# Side-chain changes in a minibinder against HypA

The target was the hydrogenase maturation factor HypA from Clostridium.

Target sequence: MHETAVICEVVDIVLKTAKDNFLEKITKVILHIGEFSCIQEDQLKFSYKIISKDTLLEGSDLIIEWVKPLAYCSHCNETFPVSFTHKECPICHKVSEKIVSGYDTYVYSIEGD

Starting binder sequence: NNRAHLGYPYSGEEAQRIALKIKGRIEREQPELDLSKMSEEELRKIFKKYFIEEVEFDEDLFQYAFFLFLFFVLPNQ

The predicted pose of the binder on its target:
Amino acid sequence: MHETAVICEVVDIVLKTAKDNFLEKITKVILHIGEFSCIQEDQLKFSYKIISKDTLLEGSDLIIEWVKPLAYCSHCNETFPVSFTHKECPICHKVSEKIVSGYDTYVYSIEGD
Amino acid sequence: NNRAHLGYPYSGEEAQRIALKIKGRIEREQPELDLSKMSEEELRKIFKKYFIEEVEFDEDLFQYAFFLFLFFVLPNQ
């Protein structure tokens, strides 16, 4: 499952960061998730609850902040927001050939003691 | 509260590269096909045929690349 693999990597990153910063408990993890990342929030939160058990992360809040995708128009040399309902460059009205952001997932921050 | 900042990109760049490469291959090798008028099932089948030639099959990478492929081939919804 895609969400499980993402959470495993998130947990690994957070635990390493906690160790490197001498944190004994994590209270909050904020993820920035691209709207075009093919991730379902409920599945992600479910995986987090399971995988965080018996770790410094157990009982912590997983906060998801969604990132809107941007595409690049090579004809106009402009970036612009896109969705499945609005794919066209606002200047030349051609469909974008490349998404430049909003399809990746990041661990944005962690909070702990 | 934000004591550590992490950037962990899931490989969206690779998924997009694969999606766009396959789109280009289909357009070049099967120019008679109008991808914008094919059903999702038909698109999944042809995408998978090309996907297994490009990379070792991974279900998660496949779903991600296919999602981006749909974005580039389907008309505005």
């Amino acid at each position: 499952m895609h969400e499980t693999a993402v959470i495993c990597e998130v947990v690994d990153i957070v635990l390493k960061t906690a160790k490197d910063n001498f944190l004994e408990k994590i209270t909050k993890v904020i993820l920035h998730i691209g709207e075009f990342s093919c991730i379902q929030e409920d599945q992600l939160k479910f995986s987090y609850k399971i995988i965080s058990k018996d770790t410094l992360l157990e009982g912590s809040d997983l906060i998801i902040e969604w990132v809107k995708p941007l595409a690049y128009c090579s004809h106009c040399n402009e970036t612009f927001p896109v969705s499945f309902t609005h794919k066209e460059c606002p200047i030349c009205h051609k469909v974008s050939e490349k998404i430049v952001s909003g399809y990746d997932t990041y661990v944005y921050s962690i909070e702990g003691d | 509260n934000n004591r550590a900042h992490l950037g962990y990109p899931y490989s969206g760049e690779e998924a997009q590269r694969i999606a766009l490469k396959i789109k280009g291959r289909i357009e070049r090798e099967q120019p008679e096909l109008d991808l914008s008028k094919m059903s999702e099932e038909e698109l999944r089948k042809i995408f998978k045929k090309y996907f297994i030639e490009e990379v070792e099959f991974d279900e998660d990478l496949f779903q991600y690349a296919f999602f981006l492929f749909l974005f580039f081939v389907l008309p505005n919804q």

All structures and effects on binding described here came from computational prediction, and none was measured in a laboratory.

Mutant 1. With N76S in place, the target was predicted to be engaged about as well as by the starting design. In the binder's C-terminal loop, N76 had rested against target T85 and K87 and hydrogen-bonded to the K87 backbone. The shorter serine kept only the packing against K87, and binder Q77 lost its hold on target F84, so these tail contacts seemed to add little. The starting design remained the running best.

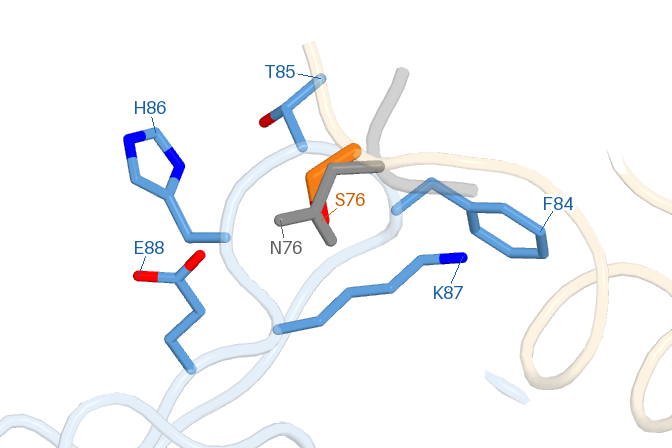
N76S beside target F84, T85 and K87, with the old side chain in gray, the new one in orange and target residues in blue. Each close-up shows one of several predicted models, with close polar atoms joined by dashes; the description keeps to bonds found in a majority of the models.

Mutant 2. The binder with G24H was a stronger predicted hit than the running best. Glycine, in helix 1, had made no lasting contact, whereas histidine hydrogen-bonded to target E97. Binder L20 also settled against E97, and binder K23 formed a salt bridge with it. Surrounding this acidic side chain with complementary partners probably explained the gain, and G24H was carried forward.

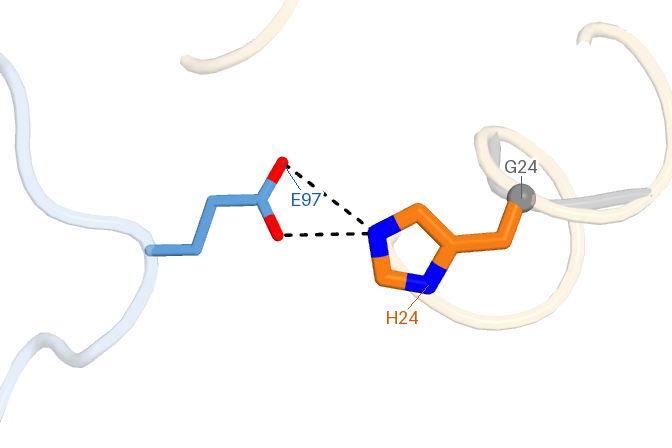
G24H and target E97, with the old binder laid onto the new pose.

Mutant 3. In the computational screen, R3M+A4Y+Q77V was predicted to weaken binding. In the binder's N-terminal loop, M3 added contact with target Y108, while Y4 reached target I110 and hydrogen-bonded to target T17. At the other end, V77 lost the packing and backbone hydrogen bond that glutamine had made with target F84. Extra contacts thus did not guarantee a better design, though no single change could be blamed. The set was dropped.

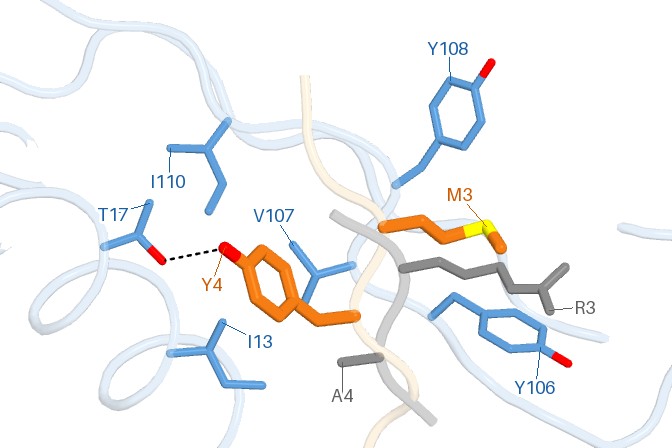
R3M+A4Y near target I13, T17, Y106, Y108 and I110.

Mutant 4. The predicted effect of H5M+G12I+E13A was much weaker binding. Binder loop residue 5 kept its contact with target D104 but lost target Y106. In helix 1, I12 leaned on target Y103, which A13 no longer reached. Farther away, binder D60 and L68 parted from target H2 and F36, respectively, suggesting that the combination disturbed the seating of helix 3. None of these changes was kept.

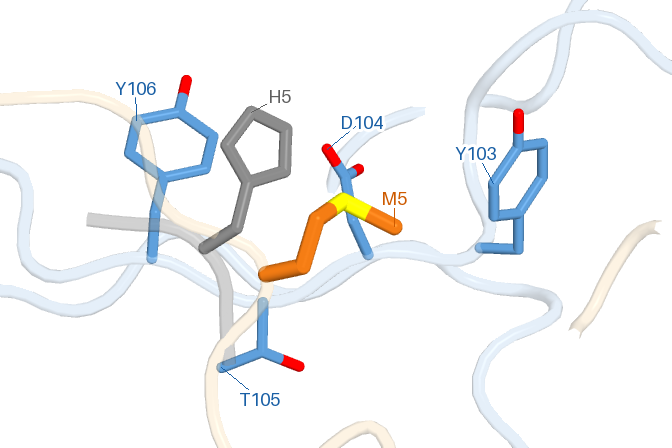
H5M beside target Y103, D104, T105 and Y106.

Mutant 5. With F71Y in place, the modelled binder engaged the target about as well as the running best. F71, in helix 3, had nestled among target F36, V82, S83, F84, K87 and I99, with its backbone hydrogen-bonded to K87. Tyrosine preserved all of this. The largely hydrophobic pocket apparently accepted the added hydroxyl without rewarding it, and phenylalanine stayed.

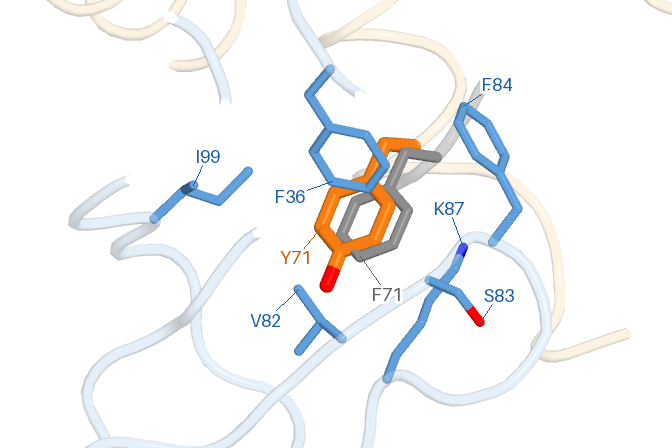
F71Y among target F36, V82, S83, F84, K87 and I99.

Mutant 6. The binder carrying G7E+F71V+L74Y was computed to be a far weaker hit than the running best. In the loops, E7 found no stable partner and Y74 retained the backbone hydrogen bond to target K87. V71 still touched target F36 and F84 but lost the rest of the pocket. A small branched side chain cannot fill the space of an aromatic ring, which made F71V a plausible cause, although it was not tested alone. The running best was unchanged.

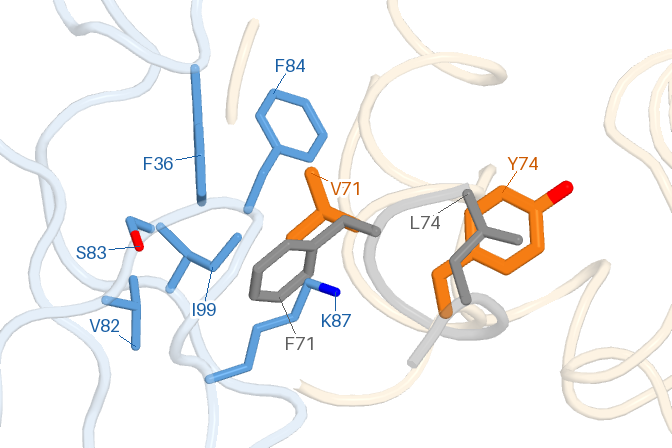
F71V+L74Y with target F36, F84, K87 and I99.

Mutant 7. Screening predicted that L6R+G7P+P75V would weaken binding. Binder L6 had lain against target E9 and T105, pairing its backbone with that of T105. Arginine instead met target Y106 and formed a salt bridge with target D104, while P7 and V75 only grazed the target. The new charge pair may not have repaid the lost strand pairing, and proline may have restricted the loop. These changes were set aside.

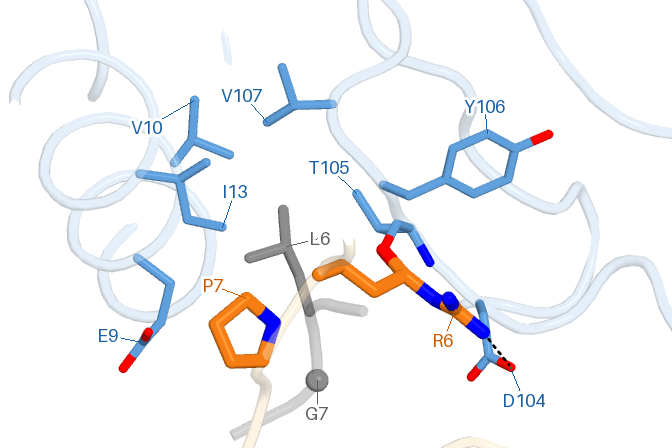
L6R+G7P near target E9, I13, D104, T105 and Y106.

Mutant 8. The expected effect of Y64Q was stronger binding. In helix 3, tyrosine had contacted target S37 and C38 and hydrogen-bonded to the backbone of target Y103. Glutamine kept these interactions and added a bond to the backbone of target F36, while binder L70 gained contact with target F84. An amide can both donate and accept hydrogen bonds, which probably suited the exposed main chain here. Y64Q joined G24H in the running best.

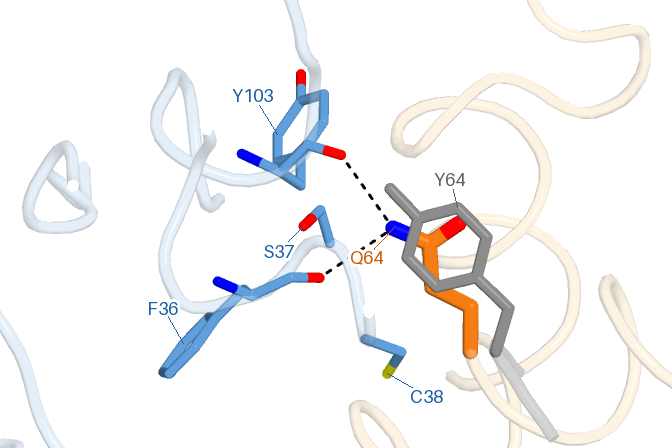
Y64Q among target F36, S37, C38 and Y103.

Mutant 9. With N2V+Y8I+L70M in place, predicted engagement was about equal to that of the running best. Binder N2, Y8 and L70 had rested on target T17, H2 and F84, respectively, and their replacements made only glancing contacts. Binder H5 also lost a hydrogen bond to target D104. These interactions appeared dispensable, at least in this combination, and the changes were not adopted.

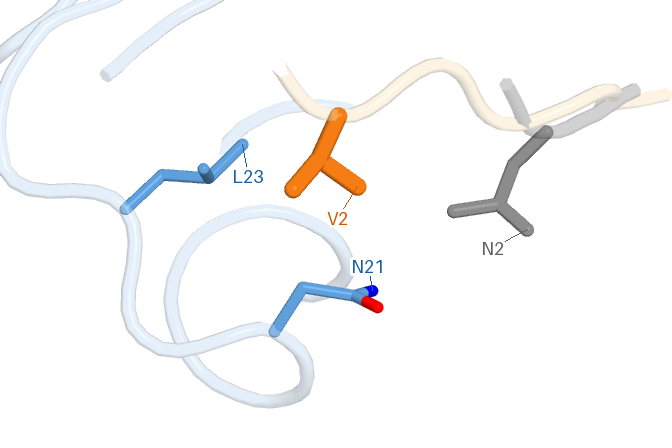
N2V with target N21 and L23, the old binder superimposed on the new pose.

Mutant 10. The L68V binder was a far weaker predicted hit than the running best. Leucine in helix 3 had pressed against target F36, whereas valine met target Y103 instead. Binder Q64 lost its contact with target S37 and its bond to the Y103 backbone, and binder G12 lost its backbone bond to target D104. New hydrogen bonds from binder Y8 did not compensate. Valine is shorter and less favorable in a helix, so this seemingly conservative change may have unsettled its neighbors. Leucine was retained.

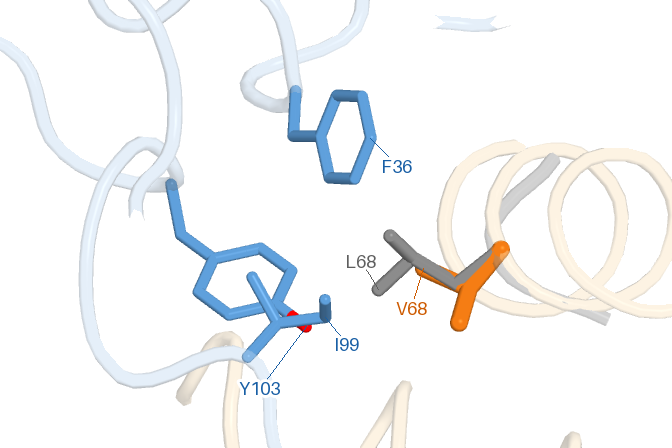
L68V beside target F36, I99 and Y103.

Mutant 11. In the screen, L74F was predicted to weaken binding. Either residue at this loop position bonded to target K87 through its backbone. With phenylalanine, binder N76 and Q77 lost their packing against target T85 and F84, although N76 gained a bond to target E88 and binder R3 reached target Y108. Similar tail losses had been tolerated in mutant 1, so the contacts did not clearly explain the result. L74 stayed.

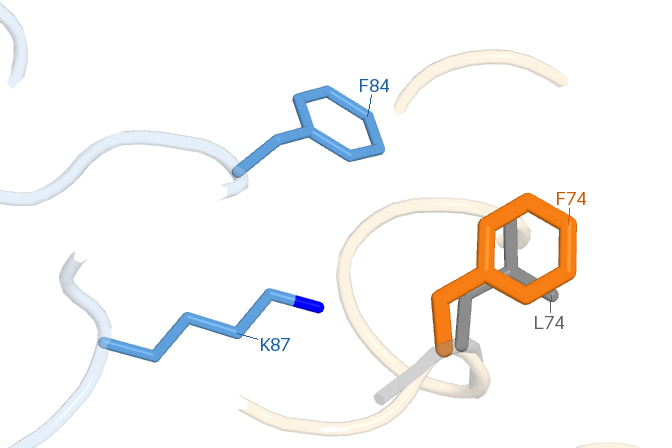
L74F next to target F84 and K87.

Mutant 12. The computed effect of F71D was much weaker binding. The mutant could not be placed reliably on the target, so its contacts were unknown. Aspartate removed the ring that had sat among target F36, V82, F84 and I99, and burying a negative charge in such nonpolar surroundings would presumably be costly. The change was rejected.

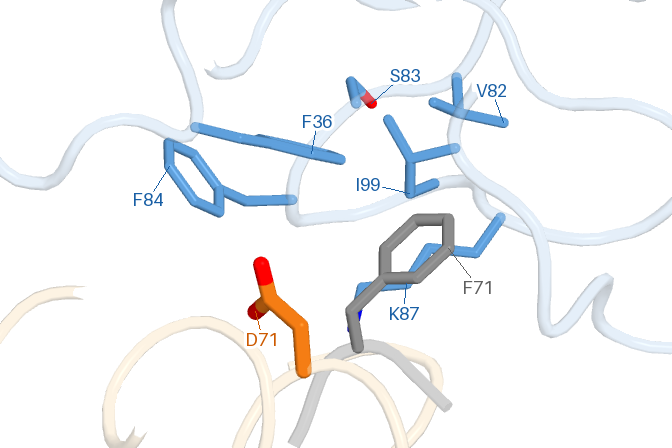
F71D with target F36, V82, F84, K87 and I99.

Mutant 13. With Y8K+E13W+P75Y in place, the target was predicted to be engaged less well than by the running best. W13 in helix 1 gained packing against target V100 and Y103, but K8 lost the contact with target H2, and Y75 only brushed target K87. Binder N76 and Q77 also lost their hydrogen bonds to the target. Proline may have helped to shape the tail, though its role was not isolated. None of the changes was carried forward.

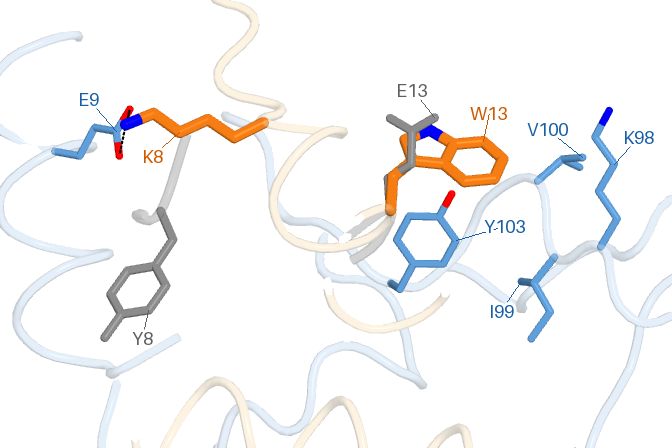
Y8K+E13W near target E9, V100 and Y103, with the old binder overlaid on the new pose.

Mutant 14. The binder with Y8E+Q64I+F71W was modelled as a far weaker hit than the running best. W71 kept most of the pocket contacts and hydrogen-bonded to the backbone of target S83, while E8 made only faint contact. I64 touched target H2 but lost the bonds to the target F36 and Y103 backbones, which its nonpolar side chain cannot make. That loss was a plausible cause, as were the bulk of tryptophan and the new charge near target E9. The running best stood.

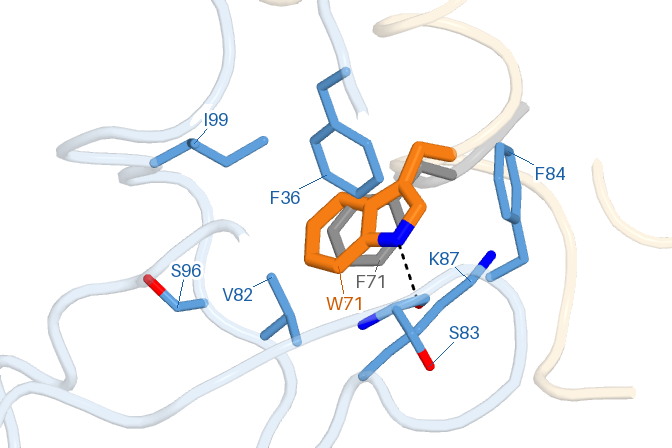
F71W among target F36, V82, S83, F84, K87 and I99.

Mutant 15. Computationally, S11N was predicted to leave binding about unchanged. Both serine and asparagine at this loop position only skimmed target D104, and a new contact between binder Y10 and target H2 brought no evident benefit. Exchanging small polar residues at the rim seemed to matter little, and serine was kept.

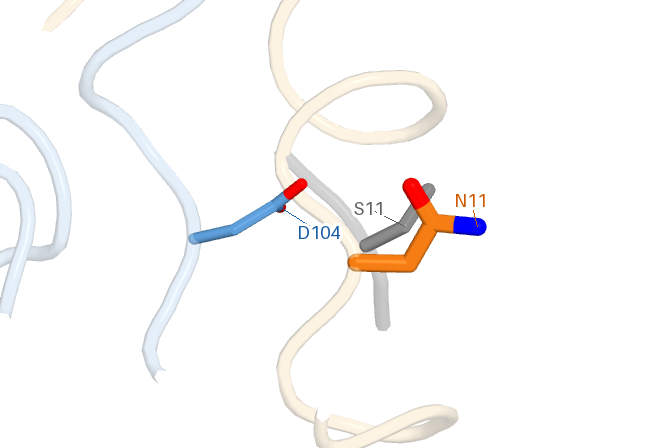
S11N beside target D104.

Mutant 16. The expected effect of H5R+Y8A+Q64H was stronger binding. H64 kept the packing against target S37 and C38 and the bond to the target F36 backbone, but not the bond to target Y103. R5 still lay against target D104, without the earlier hydrogen bond, and A8 scarcely reached target H2. Binder L6 exchanged target I13 for target V6. Arginine's charge may have suited the acidic D104, but the contacts did not readily explain the gain, and no single change could be credited. The whole set entered the running best.

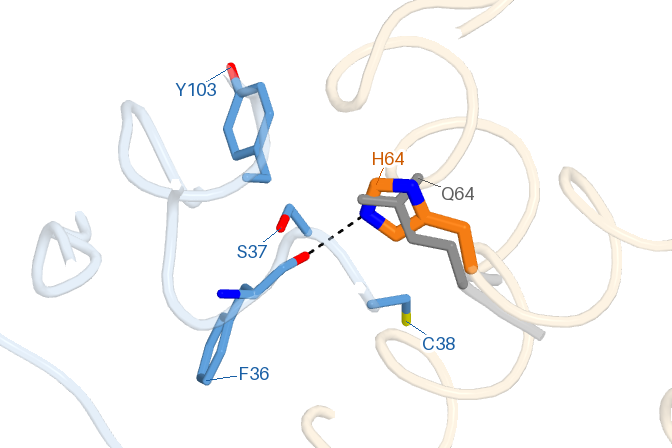
Q64H among target F36, S37, C38 and Y103.

Mutant 17. With H24K in place, predicted engagement was poorer than with the running best. Histidine had hydrogen-bonded to target E97, which lysine hardly reached despite its complementary charge. This suggested that a well-placed hydrogen bond mattered more here than a positive charge on a flexible chain. H24 was retained.

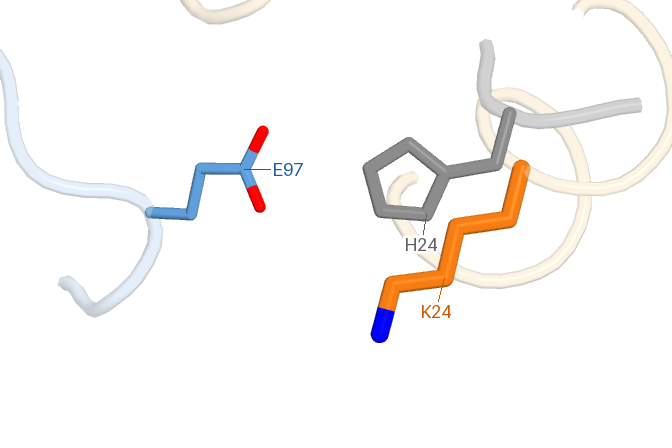
H24K beside target E97.

The best design overall was mutant 16, which differed from the start by H5R+Y8A+G24H+Y64H. It was predicted to bind far better than the starting design, and its interface was modelled with confidence.

Final binder sequence: NNRARLGAPYSGEEAQRIALKIKHRIEREQPELDLSKMSEEELRKIFKKYFIEEVEFDEDLFQHAFFLFLFFVLPNQ

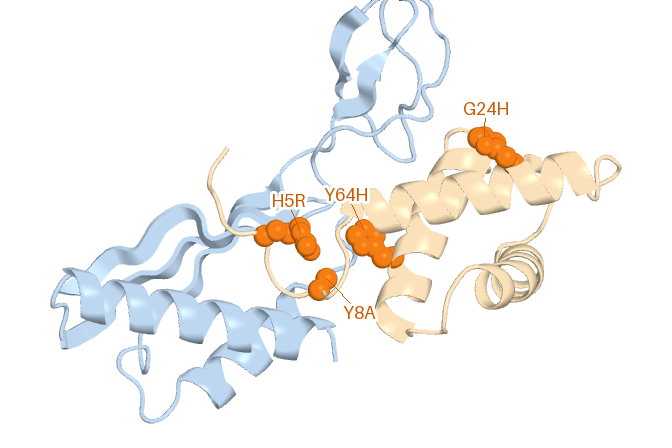
The whole final complex, with the target in pale blue, the binder in pale orange and the side chains that differ from the start as orange spheres.

For this target, the predictions favored a hydrophobic face on binder helix 3, where F67, L68, F71 and F72 covered the patch around target F36, F84 and I99. Binder position 71 did best with phenylalanine or tyrosine, and position 68 with leucine rather than valine. Beside that patch, the favored designs had glutamine or histidine at binder position 64, bonding to the target F36 backbone. In helix 1, the predictions favored histidine at position 24, which joined binder L20 and K23 around target E97. Binder L6 and the C-terminal loop added hydrogen bonds to the target backbone at T105, F84 and K87.

The predictions argued against aspartate at binder position 71, valine at 68, lysine at 24 and phenylalanine at 74. Less certainly, because they came with other changes, they also disfavored valine or tryptophan at 71, isoleucine at 64 and arginine at 6. Overall, they favored an intact hydrophobic core with well-placed hydrogen bonds beside it over additional contacts in the terminal loops.